Student: The target is a DinB family protein from Kickxellaceae.

Target sequence: MDAKLHSLFDSTADQLTELSKTISTLTDVKYTSESHALPGSTIGKHVRHILDHFSLLFSALAVDPHPTVSYSRRERNSFAQDSVAGGVASIEAMAQTARDLRDQPNAHSTDPITISDTMPGGNDEQFMSTLGRELWFCTHHMIHHNAIIASLMHEFGLHPPTQFAYAPSTIKHKPQ

Starting antibody Fv: VH: EVTLKESGPALVKPTQTLTLTCTFSGFSLEEALVGVGWIRQPPGKALEWLANIWWDDDKKYNPSLKNRLTISKDTSKNQVVLTMTNMDPVDTATYYCARLQFGLFDVWGQGTMVTVSS VL: DIQMTQSPSSLSASVGDRVTITCLASEDVSYGLAWYQQKPGKAPKLLIYAVKVLQSGVPSRFSGSGSGTDYTLTISSLQPEDFATYYCQQFKSTPWTFGGGTKVEIK

In silico complex, binder last:
Amino acid sequence: MDAKLHSLFDSTADQLTELSKTISTLTDVKYTSESHALPGSTIGKHVRHILDHFSLLFSALAVDPHPTVSYSRRERNSFAQDSVAGGVASIEAMAQTARDLRDQPNAHSTDPITISDTMPGGNDEQFMSTLGRELWFCTHHMIHHNAIIASLMHEFGLHPPTQFAYAPSTIKHKPQ
Amino acid sequence: EVTLKESGPALVKPTQTLTLTCTFSGFSLEEALVGVGWIRQPPGKALEWLANIWWDDDKKYNPSLKNRLTISKDTSKNQVVLTMTNMDPVDTATYYCARLQFGLFDVWGQGTMVTVSS
Amino acid sequence: DIQMTQSPSSLSASVGDRVTITCLASEDVSYGLAWYQQKPGKAPKLLIYAVKVLQSGVPSRFSGSGSGTDYTLTISSLQPEDFATYYCQQFKSTPWTFGGGTKVEIK
Repeated sequence: MDAKLHSLFDSTADQLTELSKTISTLTDVKYTSESHALPGSTIGKHVRHILDHFSLLFSALAVDPHPTVSYSRRERNSFAQDSVAGGVASIEAMAQTARDLRDQPNAHSTDPITISDTMPGGNDEQFMSTLGRELWFCTHHMIHHNAIIASLMHEFGLHPPTQFAYAPSTIKHKPQ
Repeated sequence: EVTLKESGPALVKPTQTLTLTCTFSGFSLEEALVGVGWIRQPPGKALEWLANIWWDDDKKYNPSLKNRLTISKDTSKNQVVLTMTNMDPVDTATYYCARLQFGLFDVWGQGTMVTVSS
Repeated sequence: DIQMTQSPSSLSASVGDRVTITCLASEDVSYGLAWYQQKPGKAPKLLIYAVKVLQSGVPSRFSGSGSGTDYTLTISSLQPEDFATYYCQQFKSTPWTFGGGTKVEIK
């Protein structure tokens, strides 16, 4: 495994672990409460969206080294969405899957991945990508949802950890 | 270090009420998503969950025993109390308390043997 | 209530053997599954949670796998300290329920 891919899996596992710690401070009520500012939005739904992307990528890799992945498929993990216990358990399992994949010897960040997605207008199209690019995408998708989770926590009177939802480049430049 | 300890062994006659106290240290029931649960194990048999109480005083009981069980806490004393009414010889078991985090019993007490006999 | 069925109820194995224990749930438990080890006269000890996540201090020879209703605990190379009874537990919905246990004995 090349150093770039190893680093991406490490970052994935670390950020998933940080998300798990952050949501573990919530009650089920706050985890499933709808935002006043963002109707229909709950912390649990954002956790499920994060997990869906990683699950779709990782499960495809388990059966094909050069898979076709569609992030528009829904995995319906209500256990993760509807309870903090479900969210924590699902995130911790996903972090462990990232570590398991990191420890496999033959993957390369340039390995081809095909993305299949529904275009505006309803047609399915395929796009060429790489494993490194898609893992990077899922991690940045998570950072986006983490920012929304942090906003919801502030709406509910809670204080997420100082560096939660920061991009890695932002963390690198902050005083230690 | 997190530790839990059940009250000492109990001998109970049928129909009497059992009261068990769990005294713990290294954590507080003021911490979010922390709880204490009770689990029993009859000699040579499997584990059975009885009840738990969360930091916010939310309580859950095993439905098969719910009319016999009461759980309470004293956060300032780091104690949780389980009361079980109408004891019967089939209730003879080792009773454990354990720290509960989001459905997992991650640290257990040593257990206390409760014998129910006439 | 979610029923948890373990198999086998007991097995005999030698030091160095690969040991596999199965837990079958009566319905989908998702990631809400844990494994405990219990030695005679001792309280259970949490080994694995969320199907596959090792508790701190648990040796890497232990692993968990499975999904849906079928779950497996594996010990890749059995050590003398691993002779014990193993329990699965679901924590997806109350009442939380345990499997019947699998006793691992010296052959």

Tutor: The structures and binding outcomes we discuss are all computed predictions, not measurements.

Student: VL Tyr31, numbering sequentially along each chain, rests against target Phe79, Ala89, Ser90 and Ala93. Should I worry about Tyr31Arg?

Tutor: Yes, binding is predicted to worsen greatly, and no reliable pose emerges. A flexible, charged side chain probably cannot replace the ring on this mostly nonpolar patch. Tyr31 stays.

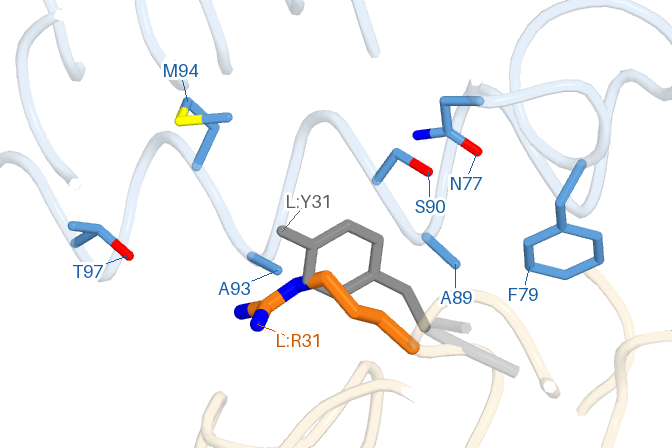
VL Tyr31Arg is overlaid on the earlier pose, with the old side chain gray, the new one orange, and target residues including Phe79, Ala89 and Ala93 blue. Dashes in these pictures mark polar contacts in a single prediction; the discussion ignores those that don't recur across predictions.

Student: VL Ser30 touches target Phe79, and VL Val53 touches target Glu92. Is Ser30Gly with Val53Thr a favourable change?

Tutor: No, it is predicted to be very unfavourable, with no dependable placement on the target. Glycine may loosen the loop, and threonine makes a packing group polar, but either could be responsible. Neither is kept.

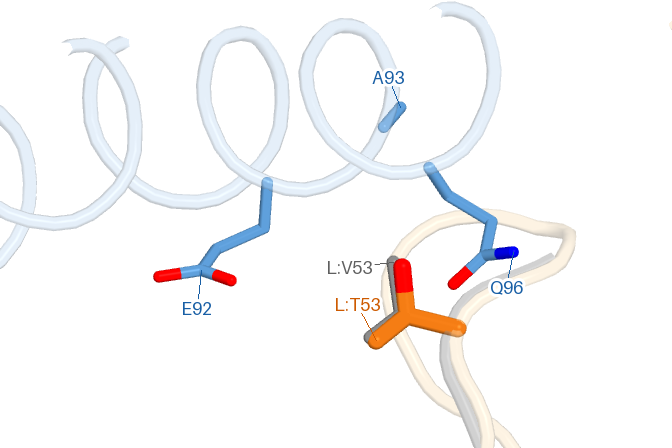
VL Val53Thr is laid onto the earlier pose beside target Glu92, Ala93 and Gln96.

Student: VL Gly32 grazes target Phe79, while VL Phe91 lies against target Phe79 and Ala89. Would Gly32Glu with Phe91Ser raise or lower binding?

Tutor: Most likely lower it sharply. The predicted complex is uncertain, and the pair is dropped. Losing an aromatic ring, adding a charge beside a nonpolar surface, or both could explain it.

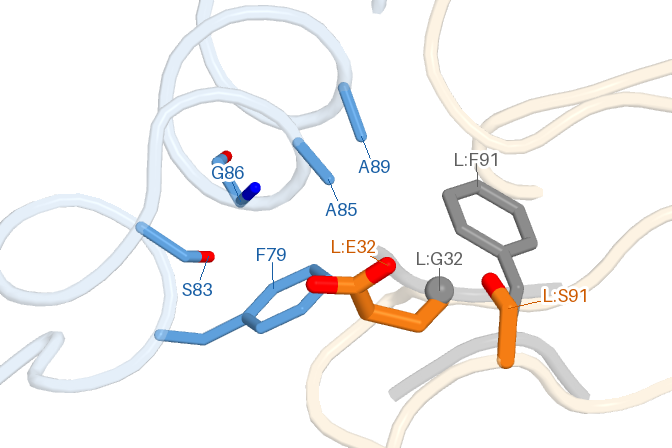
VL Gly32Glu and Phe91Ser are superimposed on the earlier pose near target Phe79, Ala85 and Ala89.

Student: VL Ala50 sits against target Ala89. Predict the consequence of Ala50Trp for target engagement.

Tutor: Much weaker engagement is predicted, without a convincing bound arrangement. Two alanines in contact probably leave too little room for tryptophan's double ring, so Ala50 remains.

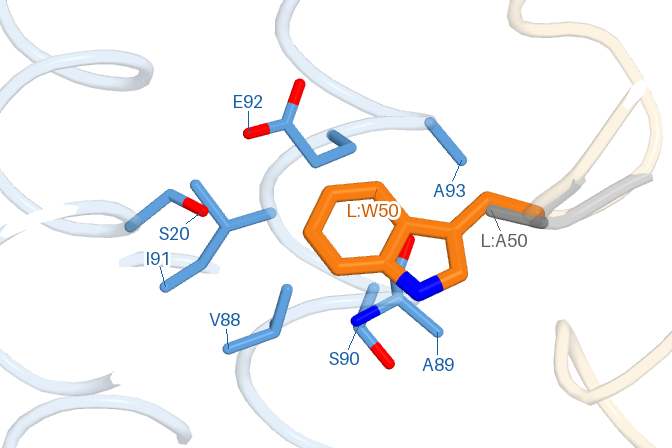
VL Ala50Trp is placed on the earlier pose near target Val88, Ala89 and Glu92.

Student: Back at VL Tyr31, which meets target Phe79, Ala89, Ser90 and Ala93, does Tyr31His leave binding unchanged?

Tutor: No, predicted binding falls steeply, and the pose is unresolved. Histidine is aromatic but smaller and more polar. Taken with arginine, this suggests the patch needs tyrosine's broader nonpolar face, which is retained.

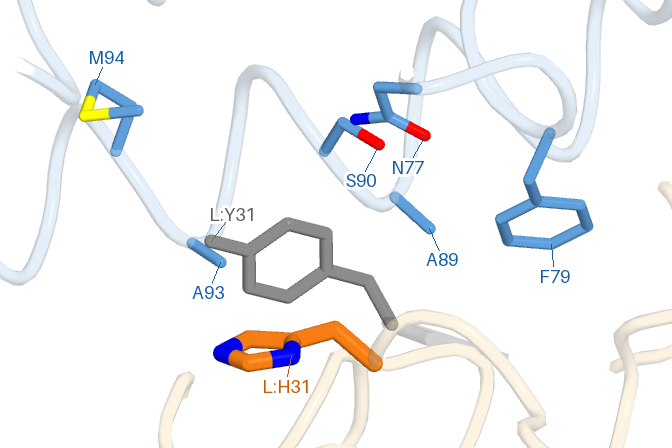
VL Tyr31His is overlaid on the earlier pose beside target Phe79, Ala89, Ser90 and Ala93.

Student: VH Ala32 contacts target Thr25, and VL Val53 contacts target Glu92. What does VH Ala32Thr with VL Val53Thr do to affinity?

Tutor: It greatly lowers predicted affinity, leaves no trustworthy pose and is set aside. Both candidates containing Val53Thr fare badly, which casts suspicion on that added hydroxyl, but neither isolates it.

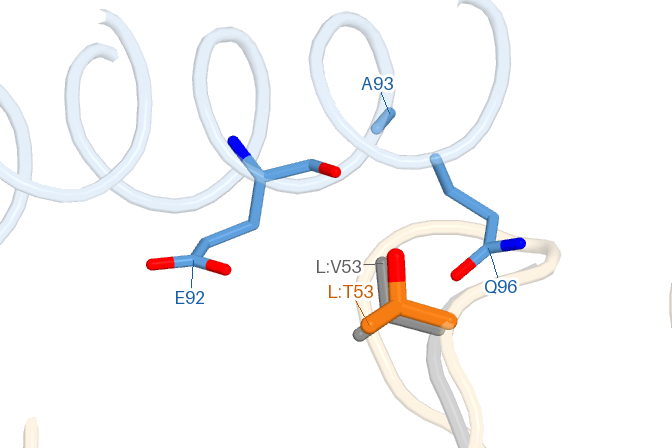
VL Val53Thr appears on the earlier pose with target Glu92, Ala93 and Gln96.

Student: VH Phe102, in CDR-H3, leans on target Ala85 and Val88. Should I worry about Phe102Val?

Tutor: No, it is predicted to enhance binding, and this becomes the best design so far. Valine keeps both contacts and adds target Val84. Its compact, branched shape may fit this hydrophobic stretch of helix more closely than a ring does.

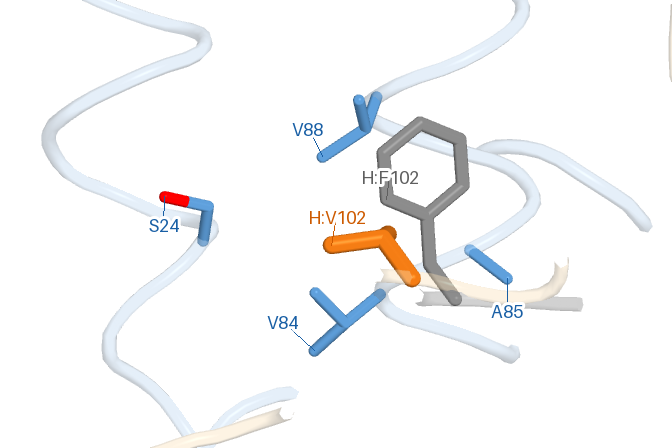
VH Phe102Val is shown with target Val84, Ala85 and Val88.

Student: In that design, VL Lys52 touches target Ala93 and hydrogen-bonds to target Thr97. Is Lys52Ser favourable?

Tutor: No, the prediction is strongly unfavourable, with no reliable pose. Serine is probably too short both to lie along the helix and to reach the hydrogen-bond partner. Lys52 stays.

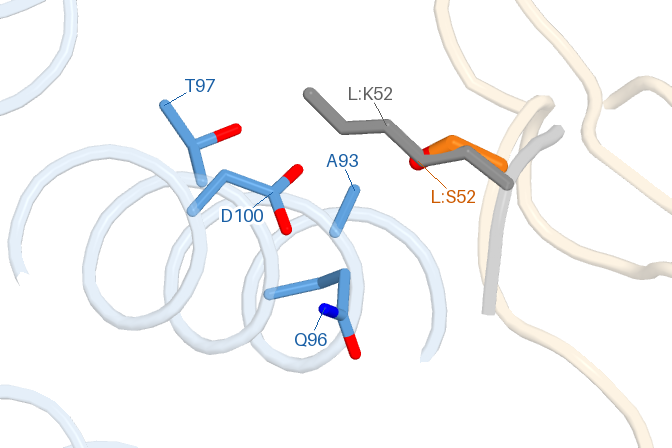
VL Lys52Ser is shown near target Ala93, Gln96, Thr97 and Asp100.

Student: VH Leu33 contacts target Ser24, Leu26 and Val84. Relative to the best design so far, would Leu33Phe raise or lower binding?

Tutor: It is expected to lower it, so it is not kept. Phenylalanine trades those contacts for target Thr25, while VL Ser30 gains a hydrogen bond to target Asn77. A rigid hydrophobic ring may suit this partly polar spot poorly.

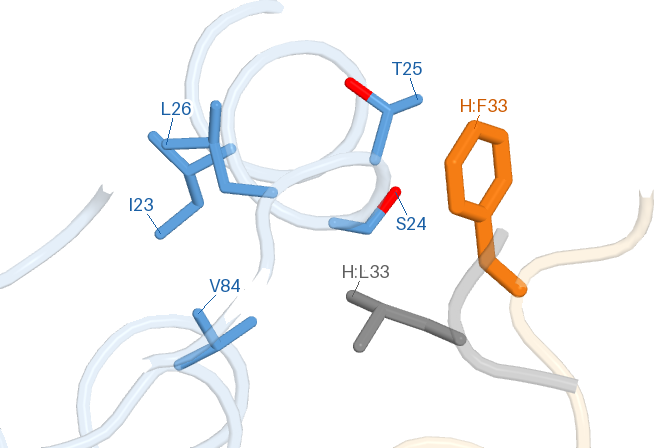
VH Leu33Phe is shown beside target Ser24, Thr25, Leu26 and Val84.

Student: VL Val53 rests on target Glu92. What do you predict for engagement with Val53Met alone?

Tutor: Probably far weaker engagement, as the modelled complex becomes uncertain. Valine stays. It may supply a short nonpolar surface against the glutamate's carbon chain, where methionine is too long and threonine perhaps too polar.

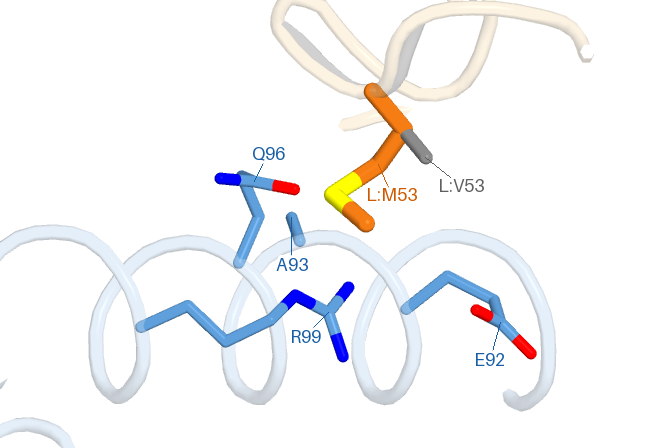
VL Val53Met is laid onto the earlier pose near target Glu92, Gln96 and Arg99.

Student: VH Trp54 and Asp58, in CDR-H2, make no consistent contact with the target. Does Trp54Tyr with Asp58Glu leave binding unchanged?

Tutor: No, predicted binding goes up, and both join VH Val102 in the best design so far. Neither new residue touches the target steadily, and VH Leu33 loses its contact with target Val84. The contacts do not explain the gain, and neither mutation can be credited alone.

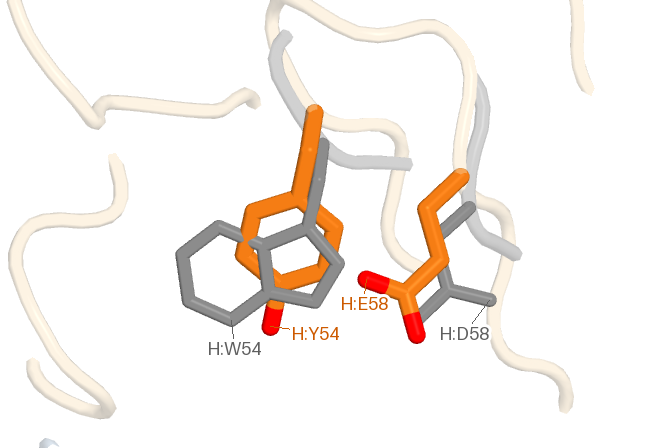
VH Trp54Tyr and Asp58Glu are shown with no target residue close enough to draw.

Student: VH Leu33 now lies against target Ser24, Thr25 and Leu26. What does Leu33Gly do to affinity?

Tutor: It raises predicted affinity greatly and is carried forward. Glycine only brushes target Ser24 and Thr25, but VH Trp55 gains a contact with target Leu26. Removing a hydrophobic group beside two polar residues may let the neighbouring loop settle better.

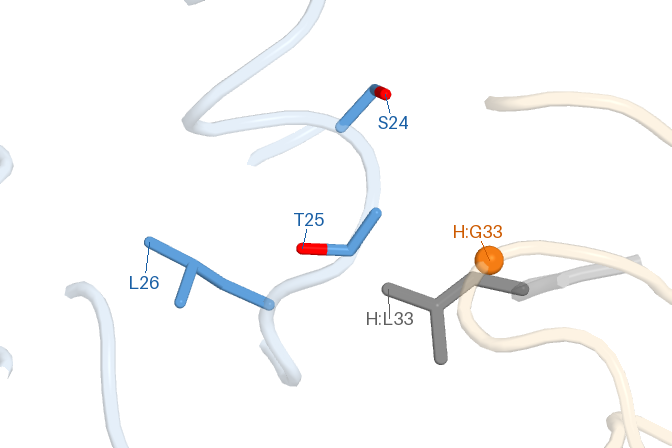
VH Leu33Gly is shown with target Ser24, Thr25 and Leu26.

Student: Given that light contact between VH Gly33 and target Ser24 and Thr25, should I worry about Gly33Lys?

Tutor: No, it seems to leave predicted binding about the same, so glycine stays. Lysine meets target Thr25, while VH Ala32 loses that contact. Since a long, flexible, charged side chain is tolerated, the trouble with leucine and phenylalanine may be their hydrophobicity or shape more than their size.

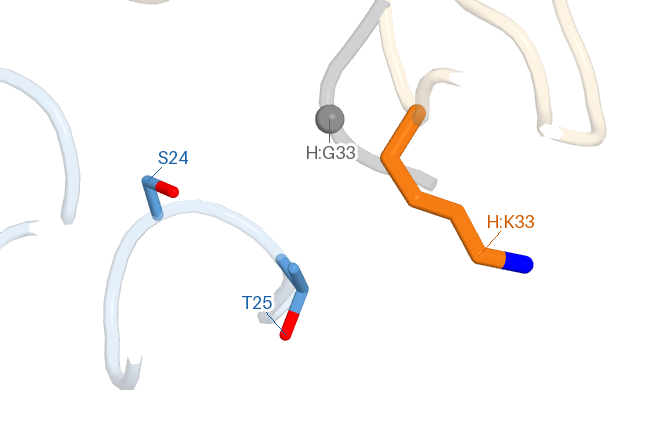
VH Gly33Lys is shown beside target Ser24 and Thr25.

Student: VL Gly32 only just reaches target Phe79. Is Gly32Ile favourable for binding?

Tutor: No, it is predicted to be unfavourable and is dropped. Isoleucine contacts target Ala85 and Gly86, VL Phe91 also reaches Ala85, and VL Tyr49 hydrogen-bonds to target Glu92. However, VL Tyr31 loses target Ala89 and Ser90, and VH Trp55 loses target Leu26. The added bulk probably shifts the binder away from more valuable contacts.

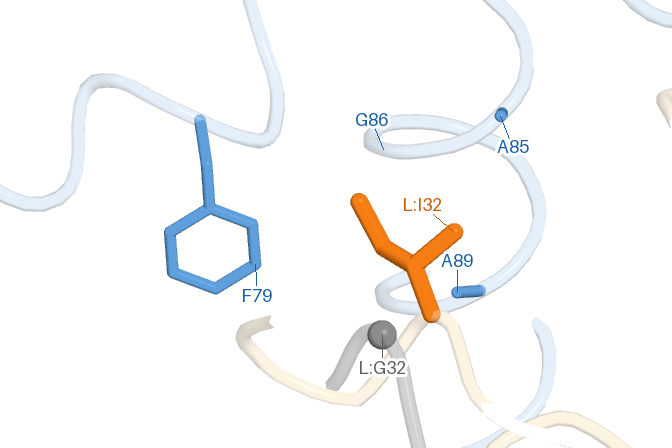
VL Gly32Ile is shown among target Phe79, Ala85, Gly86 and Ala89.

Student: VH Asp56 skims target Thr27, and VH Val102 nestles against target Val84, Ala85 and Val88. Would Asp56Lys with Val102Tyr raise or lower binding?

Tutor: It is expected to lower it greatly, with no dependable pose, so neither is kept. Crowding by tyrosine would fit the earlier preference for valine over phenylalanine, though the charge reversal could also contribute.

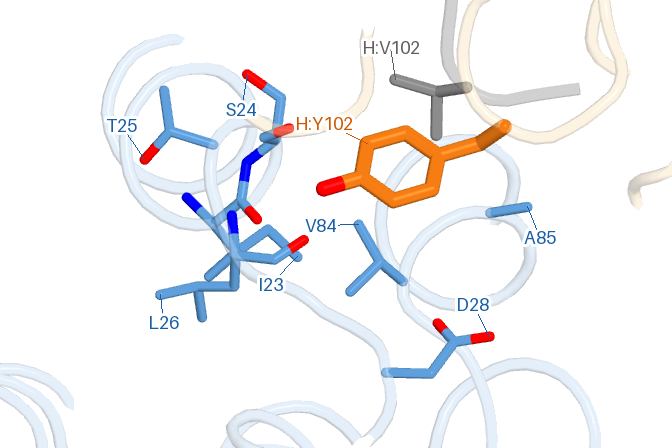
VH Val102Tyr is overlaid on the earlier pose near target Ser24, Leu26, Val84 and Ala85.

Student: VL Tyr49, a framework residue, lies against target Glu92. Predict the consequence of Tyr49His for engagement.

Tutor: Little or no change is predicted, and tyrosine stays. Histidine makes only faint contact with Glu92, which suggests close packing from this position matters little.

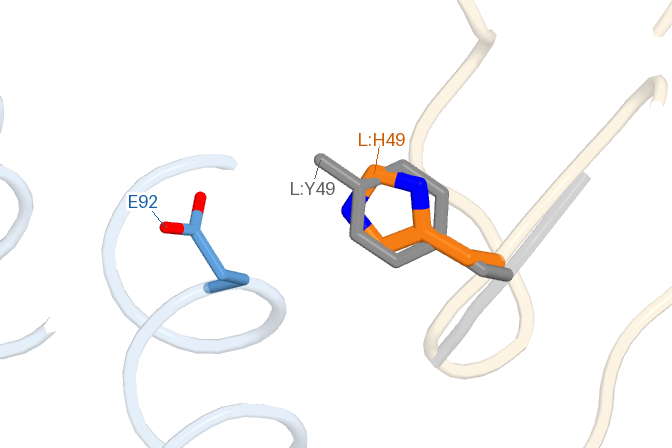
VL Tyr49His is shown next to target Glu92.

Student: Which candidate is best overall?

Tutor: The one carrying VH Leu33Gly, Trp54Tyr, Asp58Glu and Phe102Val, with VL unchanged. It is predicted to bind far better than the starting design, and its interface is modelled with confidence.

Its sequence: VH: EVTLKESGPALVKPTQTLTLTCTFSGFSLEEAGVGVGWIRQPPGKALEWLANIYWDDEKKYNPSLKNRLTISKDTSKNQVVLTMTNMDPVDTATYYCARLQVGLFDVWGQGTMVTVSS VL: DIQMTQSPSSLSASVGDRVTITCLASEDVSYGLAWYQQKPGKAPKLLIYAVKVLQSGVPSRFSGSGSGTDYTLTISSLQPEDFATYYCQQFKSTPWTFGGGTKVEIK

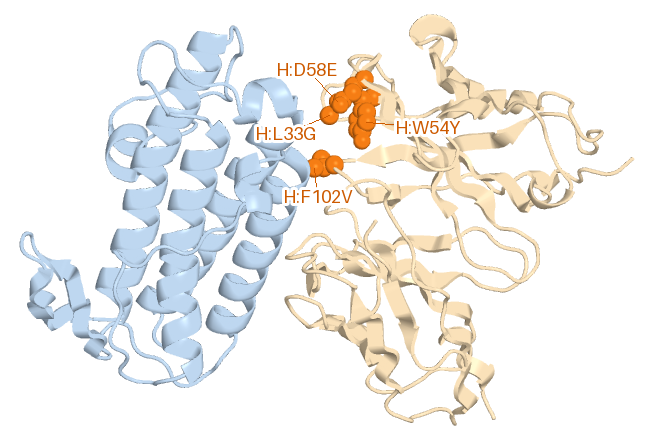
The whole final complex shows the target in pale blue, the binder in pale orange, and side chains that differ from the start as orange spheres.

Student: What does this target want from a binder?

Tutor: On VL, the predictions favour aromatic faces on the mostly nonpolar patch: Tyr31 against target Ala89, Ser90 and Ala93, and probably Phe91 against target Phe79 and Ala89, though Phe91 changes only in a pair. They also favour a long Lys52 reaching target Thr97, a compact Val53 against target Glu92, and small residues at VL 32 and 50.

On VH, they favour a compact hydrophobic Val102 against target Val84, Ala85 and Val88. Glycine or lysine suits position 33, and with glycine there, VH Trp55 lies against target Leu26 and Thr27. VH Tyr54 and Glu58 are favoured together, for unclear reasons.

The predictions argue against arginine or histidine at VL 31, bulk at VL 32 or 50, shortening VL 52, lengthening VL 53, and large hydrophobic side chains at VH 33 or 102.